# Side-chain replacements in a minibinder against a rice ubiquitin-fold protein

The surface covered by the binder consisted of exposed β-strands, a glycine-rich turn and a neighboring loop bearing a phenylalanine. It belonged to the ubiquitin-like domain of membrane-anchored ubiquitin-fold protein 4 from Oryza sativa subsp. japonica.

Target sequence: VEVKFRLFDGSDIGPLRCNAVATTVAALKDRVVADWPKDKTIVPKTANDVKLISGGKILENDKNIAQCRA

Starting binder sequence: SSSEEELNNKLLIALAREFKEEYKKNGKKKVSKKKVRKKFKKIKKRFLGLGPDDEDDEDIEISEDLVKAAVEIINDDKFKFAVIQ

Modelled complex:
Amino acid sequence: VEVKFRLFDGSDIGPLRCNAVATTVAALKDRVVADWPKDKTIVPKTANDVKLISGGKILENDKNIAQCRA
Amino acid sequence: SSSEEELNNKLLIALAREFKEEYKKNGKKKVSKKKVRKKFKKIKKRFLGLGPDDEDDEDIEISEDLVKAAVEIINDDKFKFAVIQ
């Protein structure tokens, strides 16, 4: 699947192509930190600094993309 | 993905921006679920094309998951979050 992330300031990360079953929320956080634009005032240092939101819910690290889409 | 999920994502981003502006002017303060809910309703009315007097606040529903997410993000006061499209 392709996933795209919208940041607080309206900028985007992705789209990223991911295997929905193999890719955890924790792994997505790593990708988001790596791809986060470094010229922003707010920049996470580690994956634990980041919260991922889908459908208005904070996602849990041990879920995969498929579980979050259900 | 539904249109409701997309709306919830837009509501969260809009609300976070409003609190960021408030923090610039007035400094950091903890927010309550009540304050968050009230702001969400105003923003949702705006997204739906409703005026401030068109509907009572009781007619505008805000997901409790959305309120919890907003409180956590805003009280963390770092705004290090990303919304999956």

The 85-residue binder laid its C-terminal strand between two target strands, making backbone hydrogen bonds to target K4, R6, K51 and I53. Its first and third helices covered target F8, I53 and the turn from G55 to I58.

All structures were computed, and the effect of each replacement was inferred from those predictions rather than measured. Each variant was compared with the parent sequence, the best design up to that point.

## 1. K78→G

Carrying K78→G, the binder was predicted to bind more strongly than the parent sequence. This loop position only grazed target I42 before and after. Nearby, binder D77 gained a salt bridge to target K51, while binder K80 lost one to target D49. Glycine may have let the loop settle differently. The replacement was kept.

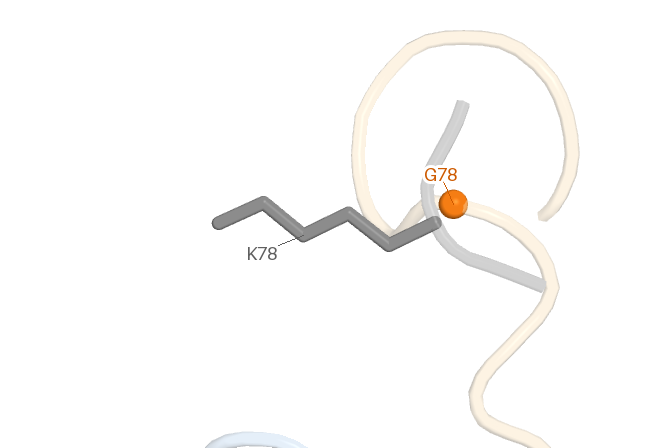
K78→G, with the old side chain gray and the new orange; target residues, blue in close-ups, are too distant to appear here. Throughout, dashed lines are the polar contacts of just the one model drawn; the text counts only contacts that most of the models share.

## 2. L12→Y

L12→Y was classed as strongly affinity-reducing in the prediction. Leucine in the first helix had rested on target I53. Tyrosine reached both I53 and G56, but binder D65 lost its salt bridge to target K57, suggesting that the larger ring disturbed the neighboring helix.

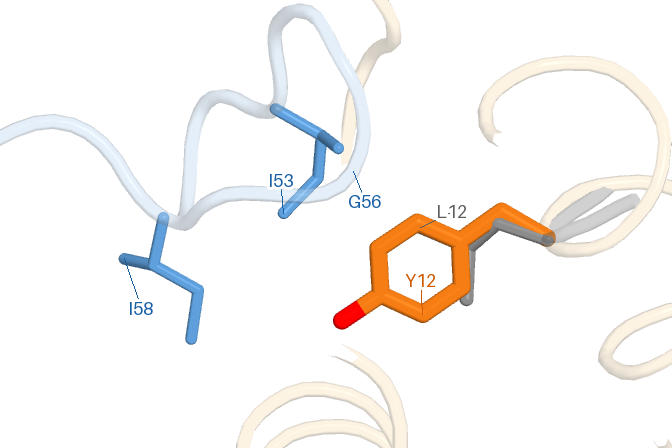
L12→Y with target I53, G56 and I58.

## 3. E5→T and A82→D

Together, E5→T and A82→D greatly weakened predicted affinity. Binder E5, in the first helix, had touched target G55, while A82 in the strand lay against target F5 and hydrogen-bonded to K51 and I53. The variant could not be placed reliably. Burying a charge beside F5 was a plausible cost, but neither replacement was tested alone.

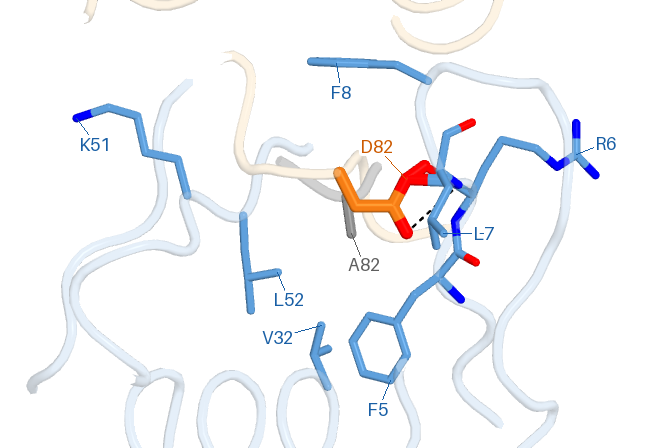
A82→D with target residues including F5, L7, K51 and L52.

## 4. F79→N

With F79→N, the design was expected to be a far weaker binder than its parent. The loop phenylalanine had contacted target I42, whereas asparagine lay against D49 and K51. The binder's first helix also lost contacts with target R6 and F8, so removing a hydrophobic anchor may have shifted the binder.

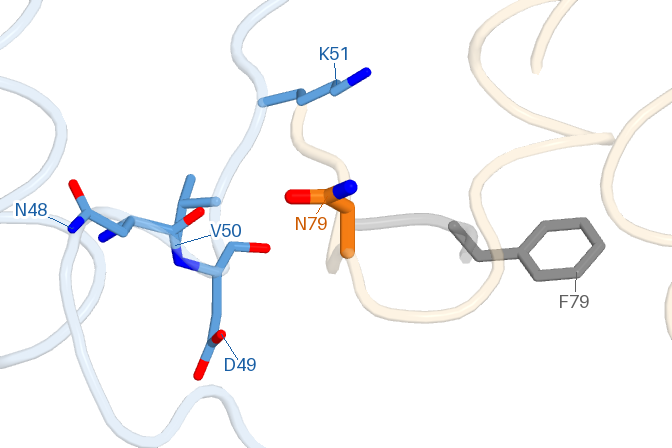
F79→N, with the old binder laid onto the new pose, beside target N48, D49, V50 and K51.

## 5. K20→L and V83→K

The prediction marked K20→L with V83→K as strongly affinity-reducing. Binder K20, in the first helix, had contacted target F8 and I42, and V83 had paired with the target R6 backbone while covering I53. No dependable arrangement emerged. Lysine probably suited the nonpolar I53 surface poorly, although the two effects could not be separated.

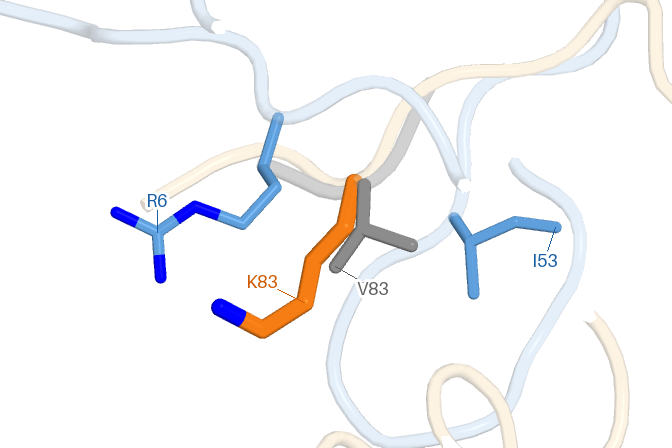
V83→K with target R6 and I53.

## 6. I13→A

I13→A sharply lowered computed affinity. Isoleucine in the first helix had leaned on target R6, and with alanine the binding orientation became uncertain. A methyl group was presumably too small to fill the space between helix and target.

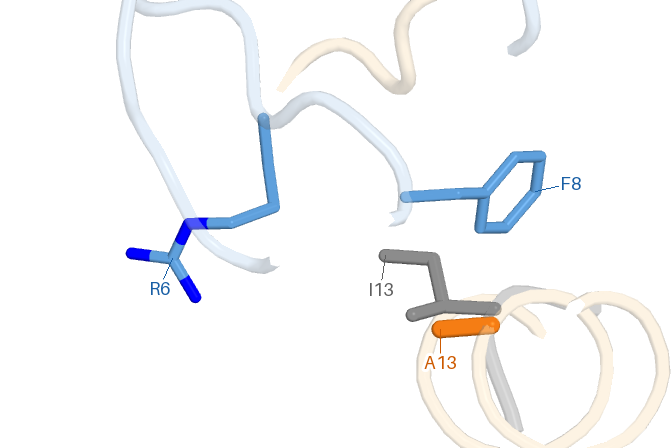
I13→A with target R6 and F8.

## 7. L12→V and V83→A

Carrying L12→V and V83→A, the binder was predicted to bind far more weakly. Both original side chains had pressed against target I53. V12 scarcely reached it, and A83 retained only the backbone hydrogen bond to target R6. The two truncations together probably left I53 poorly covered.

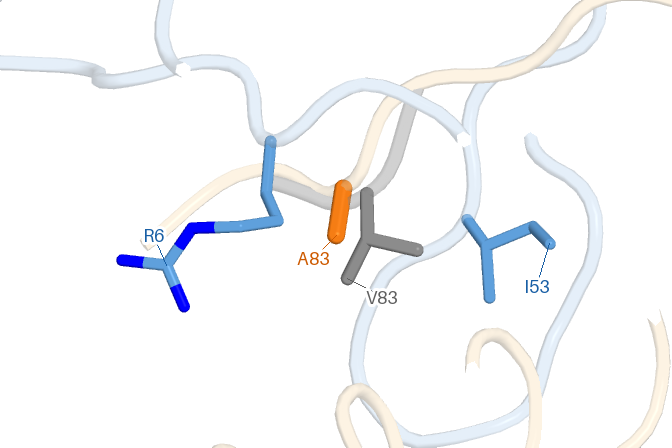
V83→A with target R6 and I53.

## 8. E72→D and F81→W

The combination of E72→D and F81→W was modelled as strongly affinity-reducing. Binder E72, in the third helix, had contacted target K51 and I58, while F81 in the strand sat among target F8, K51 and I53. Tryptophan may have overfilled that site, but no trustworthy complex was available to show it.

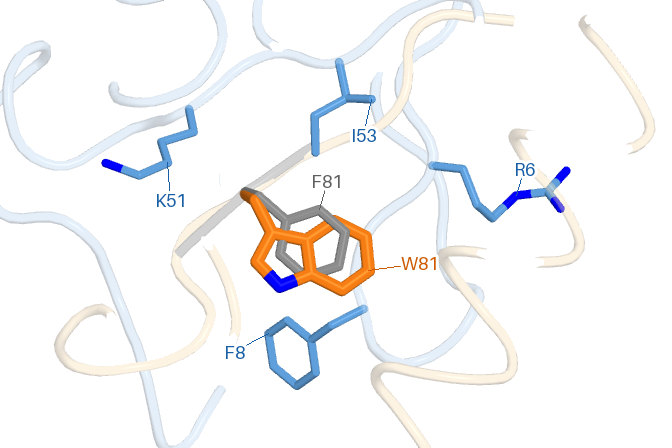
F81→W with target R6, F8, K51 and I53.

## 9. K20→A and I84→L

K20→A with I84→L improved predicted affinity. Alanine retained the contact with target F8 but gave up I42. In the strand, leucine preserved the contact with target F5 and the backbone bond to I53, and also reached V3 and S54. A better fit there was plausible, though neither replacement was isolated. Both entered the parent sequence.

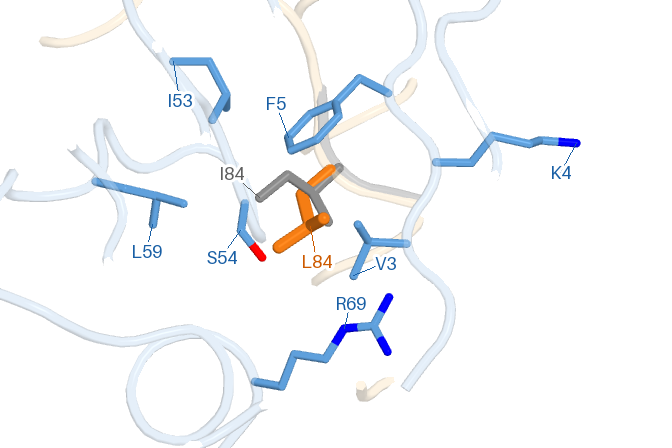
I84→L with target residues including V3, F5, I53 and S54.

## 10. K80→P

With K80→P, the binder was expected to hold the target far less tightly. Just before the strand, proline preserved contacts with target I42 and P44 and the backbone bond to K51, while exchanging D49 for W36. Binder A16 and F79 both lost target F8, perhaps because the rigid ring redirected the loop.

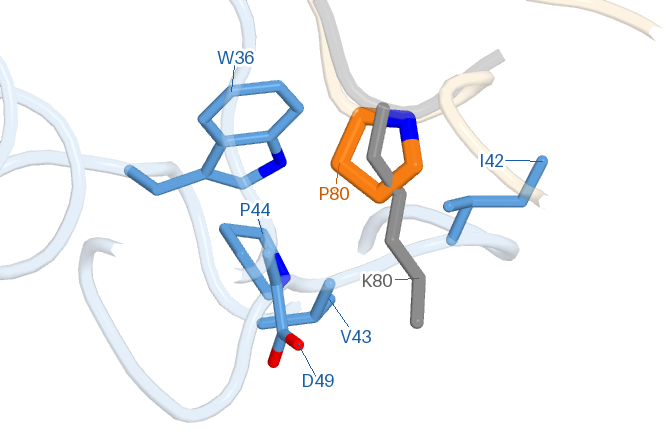
K80→P with target W36, I42, P44 and D49.

## 11. A69→L

A69→L was computed to be affinity-reducing. Alanine in the third helix had touched target I58, and leucine added I53 and G56. However, binder A16 and R17 no longer rested on target F8, and binder D65 left target K57. The extra bulk may have wedged the helices away.

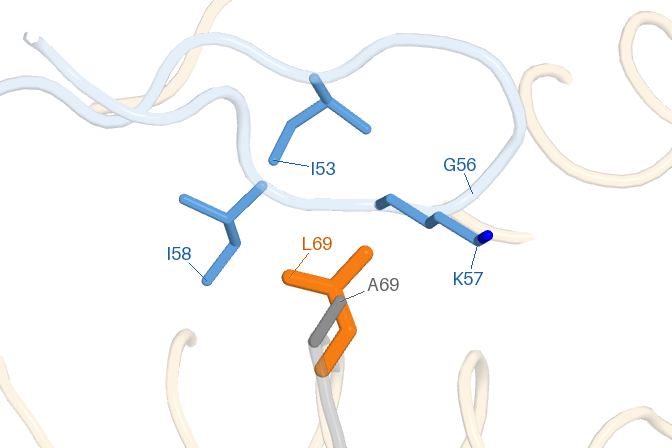
A69→L with target I53, G56, K57 and I58.

## 12. N9→D

N9→D raised predicted affinity and was carried forward. In the first helix, aspartate kept asparagine's hydrogen bonds to the backbone of target G55 and G56 and added close contact with S54 and G55. Binder V83 gained contact with target I53, although binder L84 lost target S54. A carboxylate accepts hydrogen bonds well from backbone amides, which probably suited this turn.

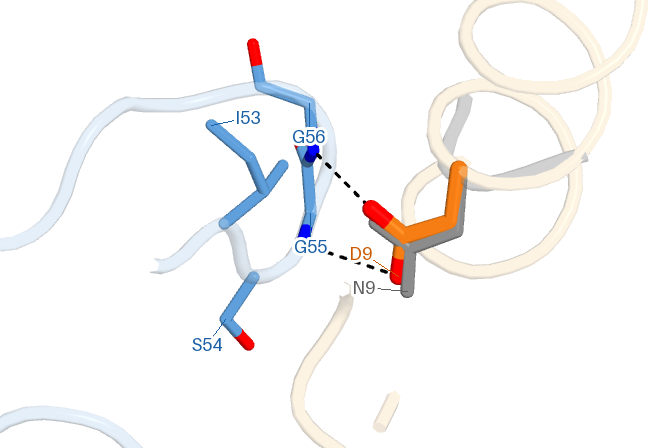
N9→D with target I53, S54, G55 and G56.

## 13. K80→P

Carrying K80→P, now alongside D9, the binder was predicted to be weaker than its parent, though by less than before. Proline again traded target D49 for W36. This time binder E72 and D77 lost contact with target K51, and binder I73 with target I53, again suggesting that a stiffer loop disturbed its surroundings.

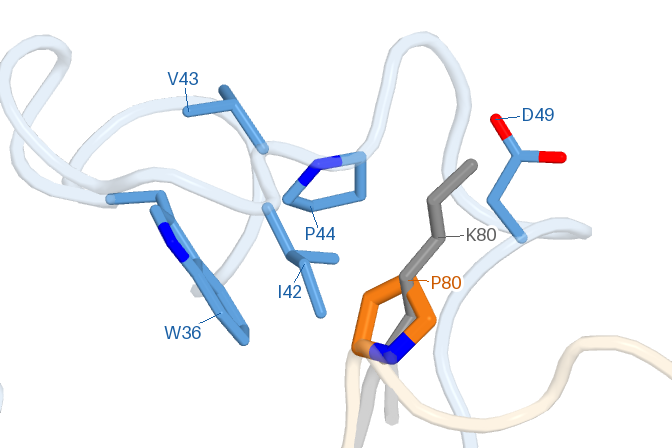
K80→P beside target W36, I42, V43, P44 and D49.

## 14. K24→E

K24→E was roughly affinity-neutral in the prediction, and the parent sequence was retained. Neither side chain at this first-helix position made steady contact with the target, which probably explained why reversing the charge mattered little. Binder E72 lost contact with target K51 at no evident cost.

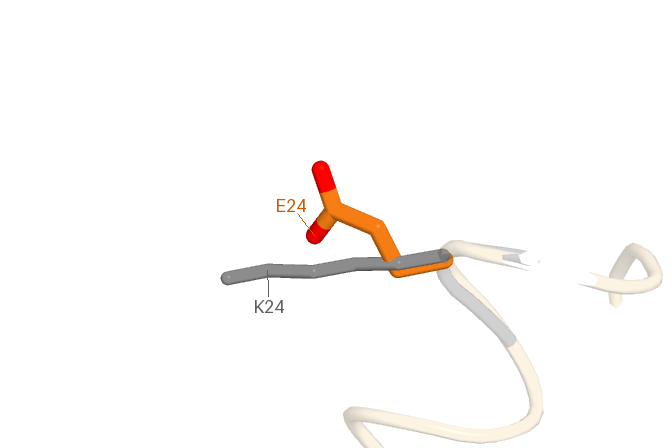
K24→E, with no target residue near enough to be drawn.

## 15. F81→W

F81→W alone greatly weakened modelled affinity. Tryptophan still touched target F8 and K51 but lost I53, and binder I13 came away from target R6 and F8. The larger ring apparently fitted poorly enough to displace the first helix, and could have accounted for the outcome of variant 8.

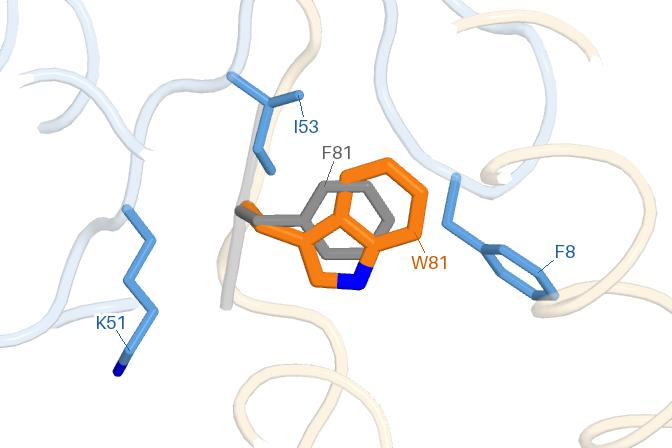
F81→W with target F8, K51 and I53.

## 16. L84→K

With L84→K, the design was expected to bind more weakly. Lysine kept the backbone bond to target I53 and contact with F5, but exchanged V3 for S54. Binder R17 also lost its hydrogen bond to target D9. A charged side chain was probably a poor match for this nonpolar patch.

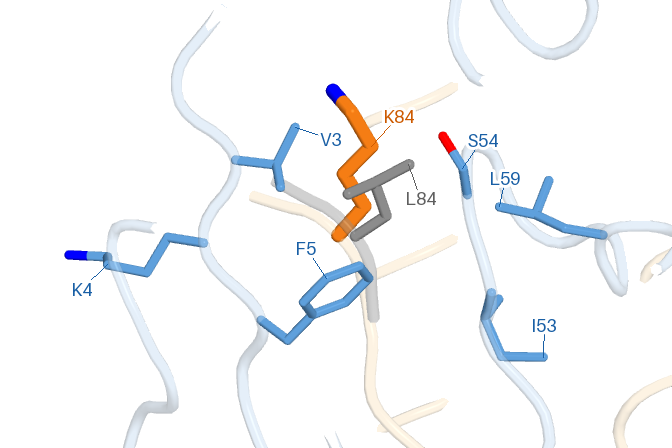
L84→K with target residues including V3, F5, I53 and S54.

## 17. E72→S

E72→S was predicted to be affinity-enhancing and was kept. Glutamate in the third helix had lain against target K51 and I58, whereas serine hardly reached either. The contacts did not explain the gain.

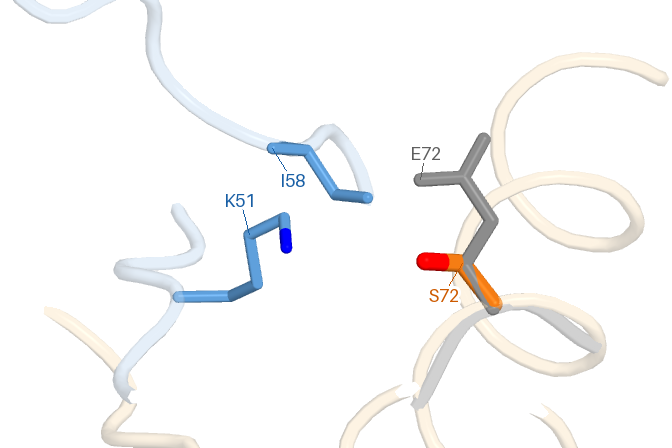
E72→S with target K51 and I58.

## What the target asked of a binder

The best design combined N9→D, K20→A, E72→S, K78→G and I84→L. Its interface was modelled with confidence, and its predicted binding was far better than that of the starting design.

Final binder sequence: SSSEEELNDKLLIALAREFAEEYKKNGKKKVSKKKVRKKFKKIKKRFLGLGPDDEDDEDIEISEDLVKAAVSIINDDGFKFAVLQ

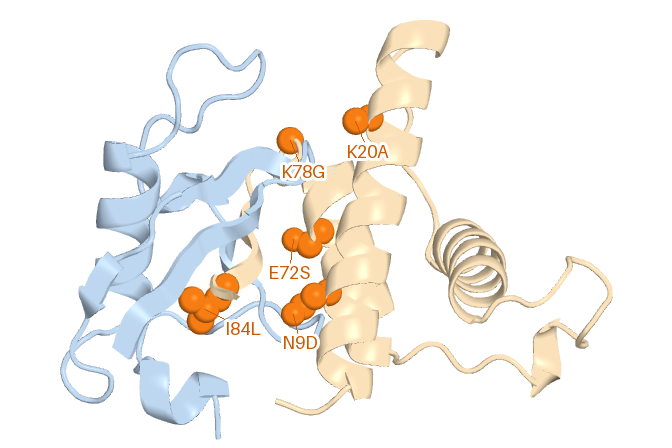
The final complex, with the target pale blue, the binder pale orange and side chains that differ from the start as orange spheres.

The predictions favored a backbone-paired binder strand with closely fitted nonpolar side chains: phenylalanine at 81, alanine at 82, valine at 83 and leucine at 84, although 82 and 83 were changed only in double replacements. In the helices, they favored L12 over target I53, I13 against target R6 and F8, a small residue at 69, and aspartate at 9 facing the target's glycine turn. Serine at 72 and a loop with G78, F79 and K80 completed the preferred set.

They disfavored extra bulk at binder positions 12, 69 and 81, truncation at 13 or at 12 and 83 together, asparagine at 79 and proline at 80. Every variant that placed a charge at positions 82 to 84 was also predicted to bind more weakly.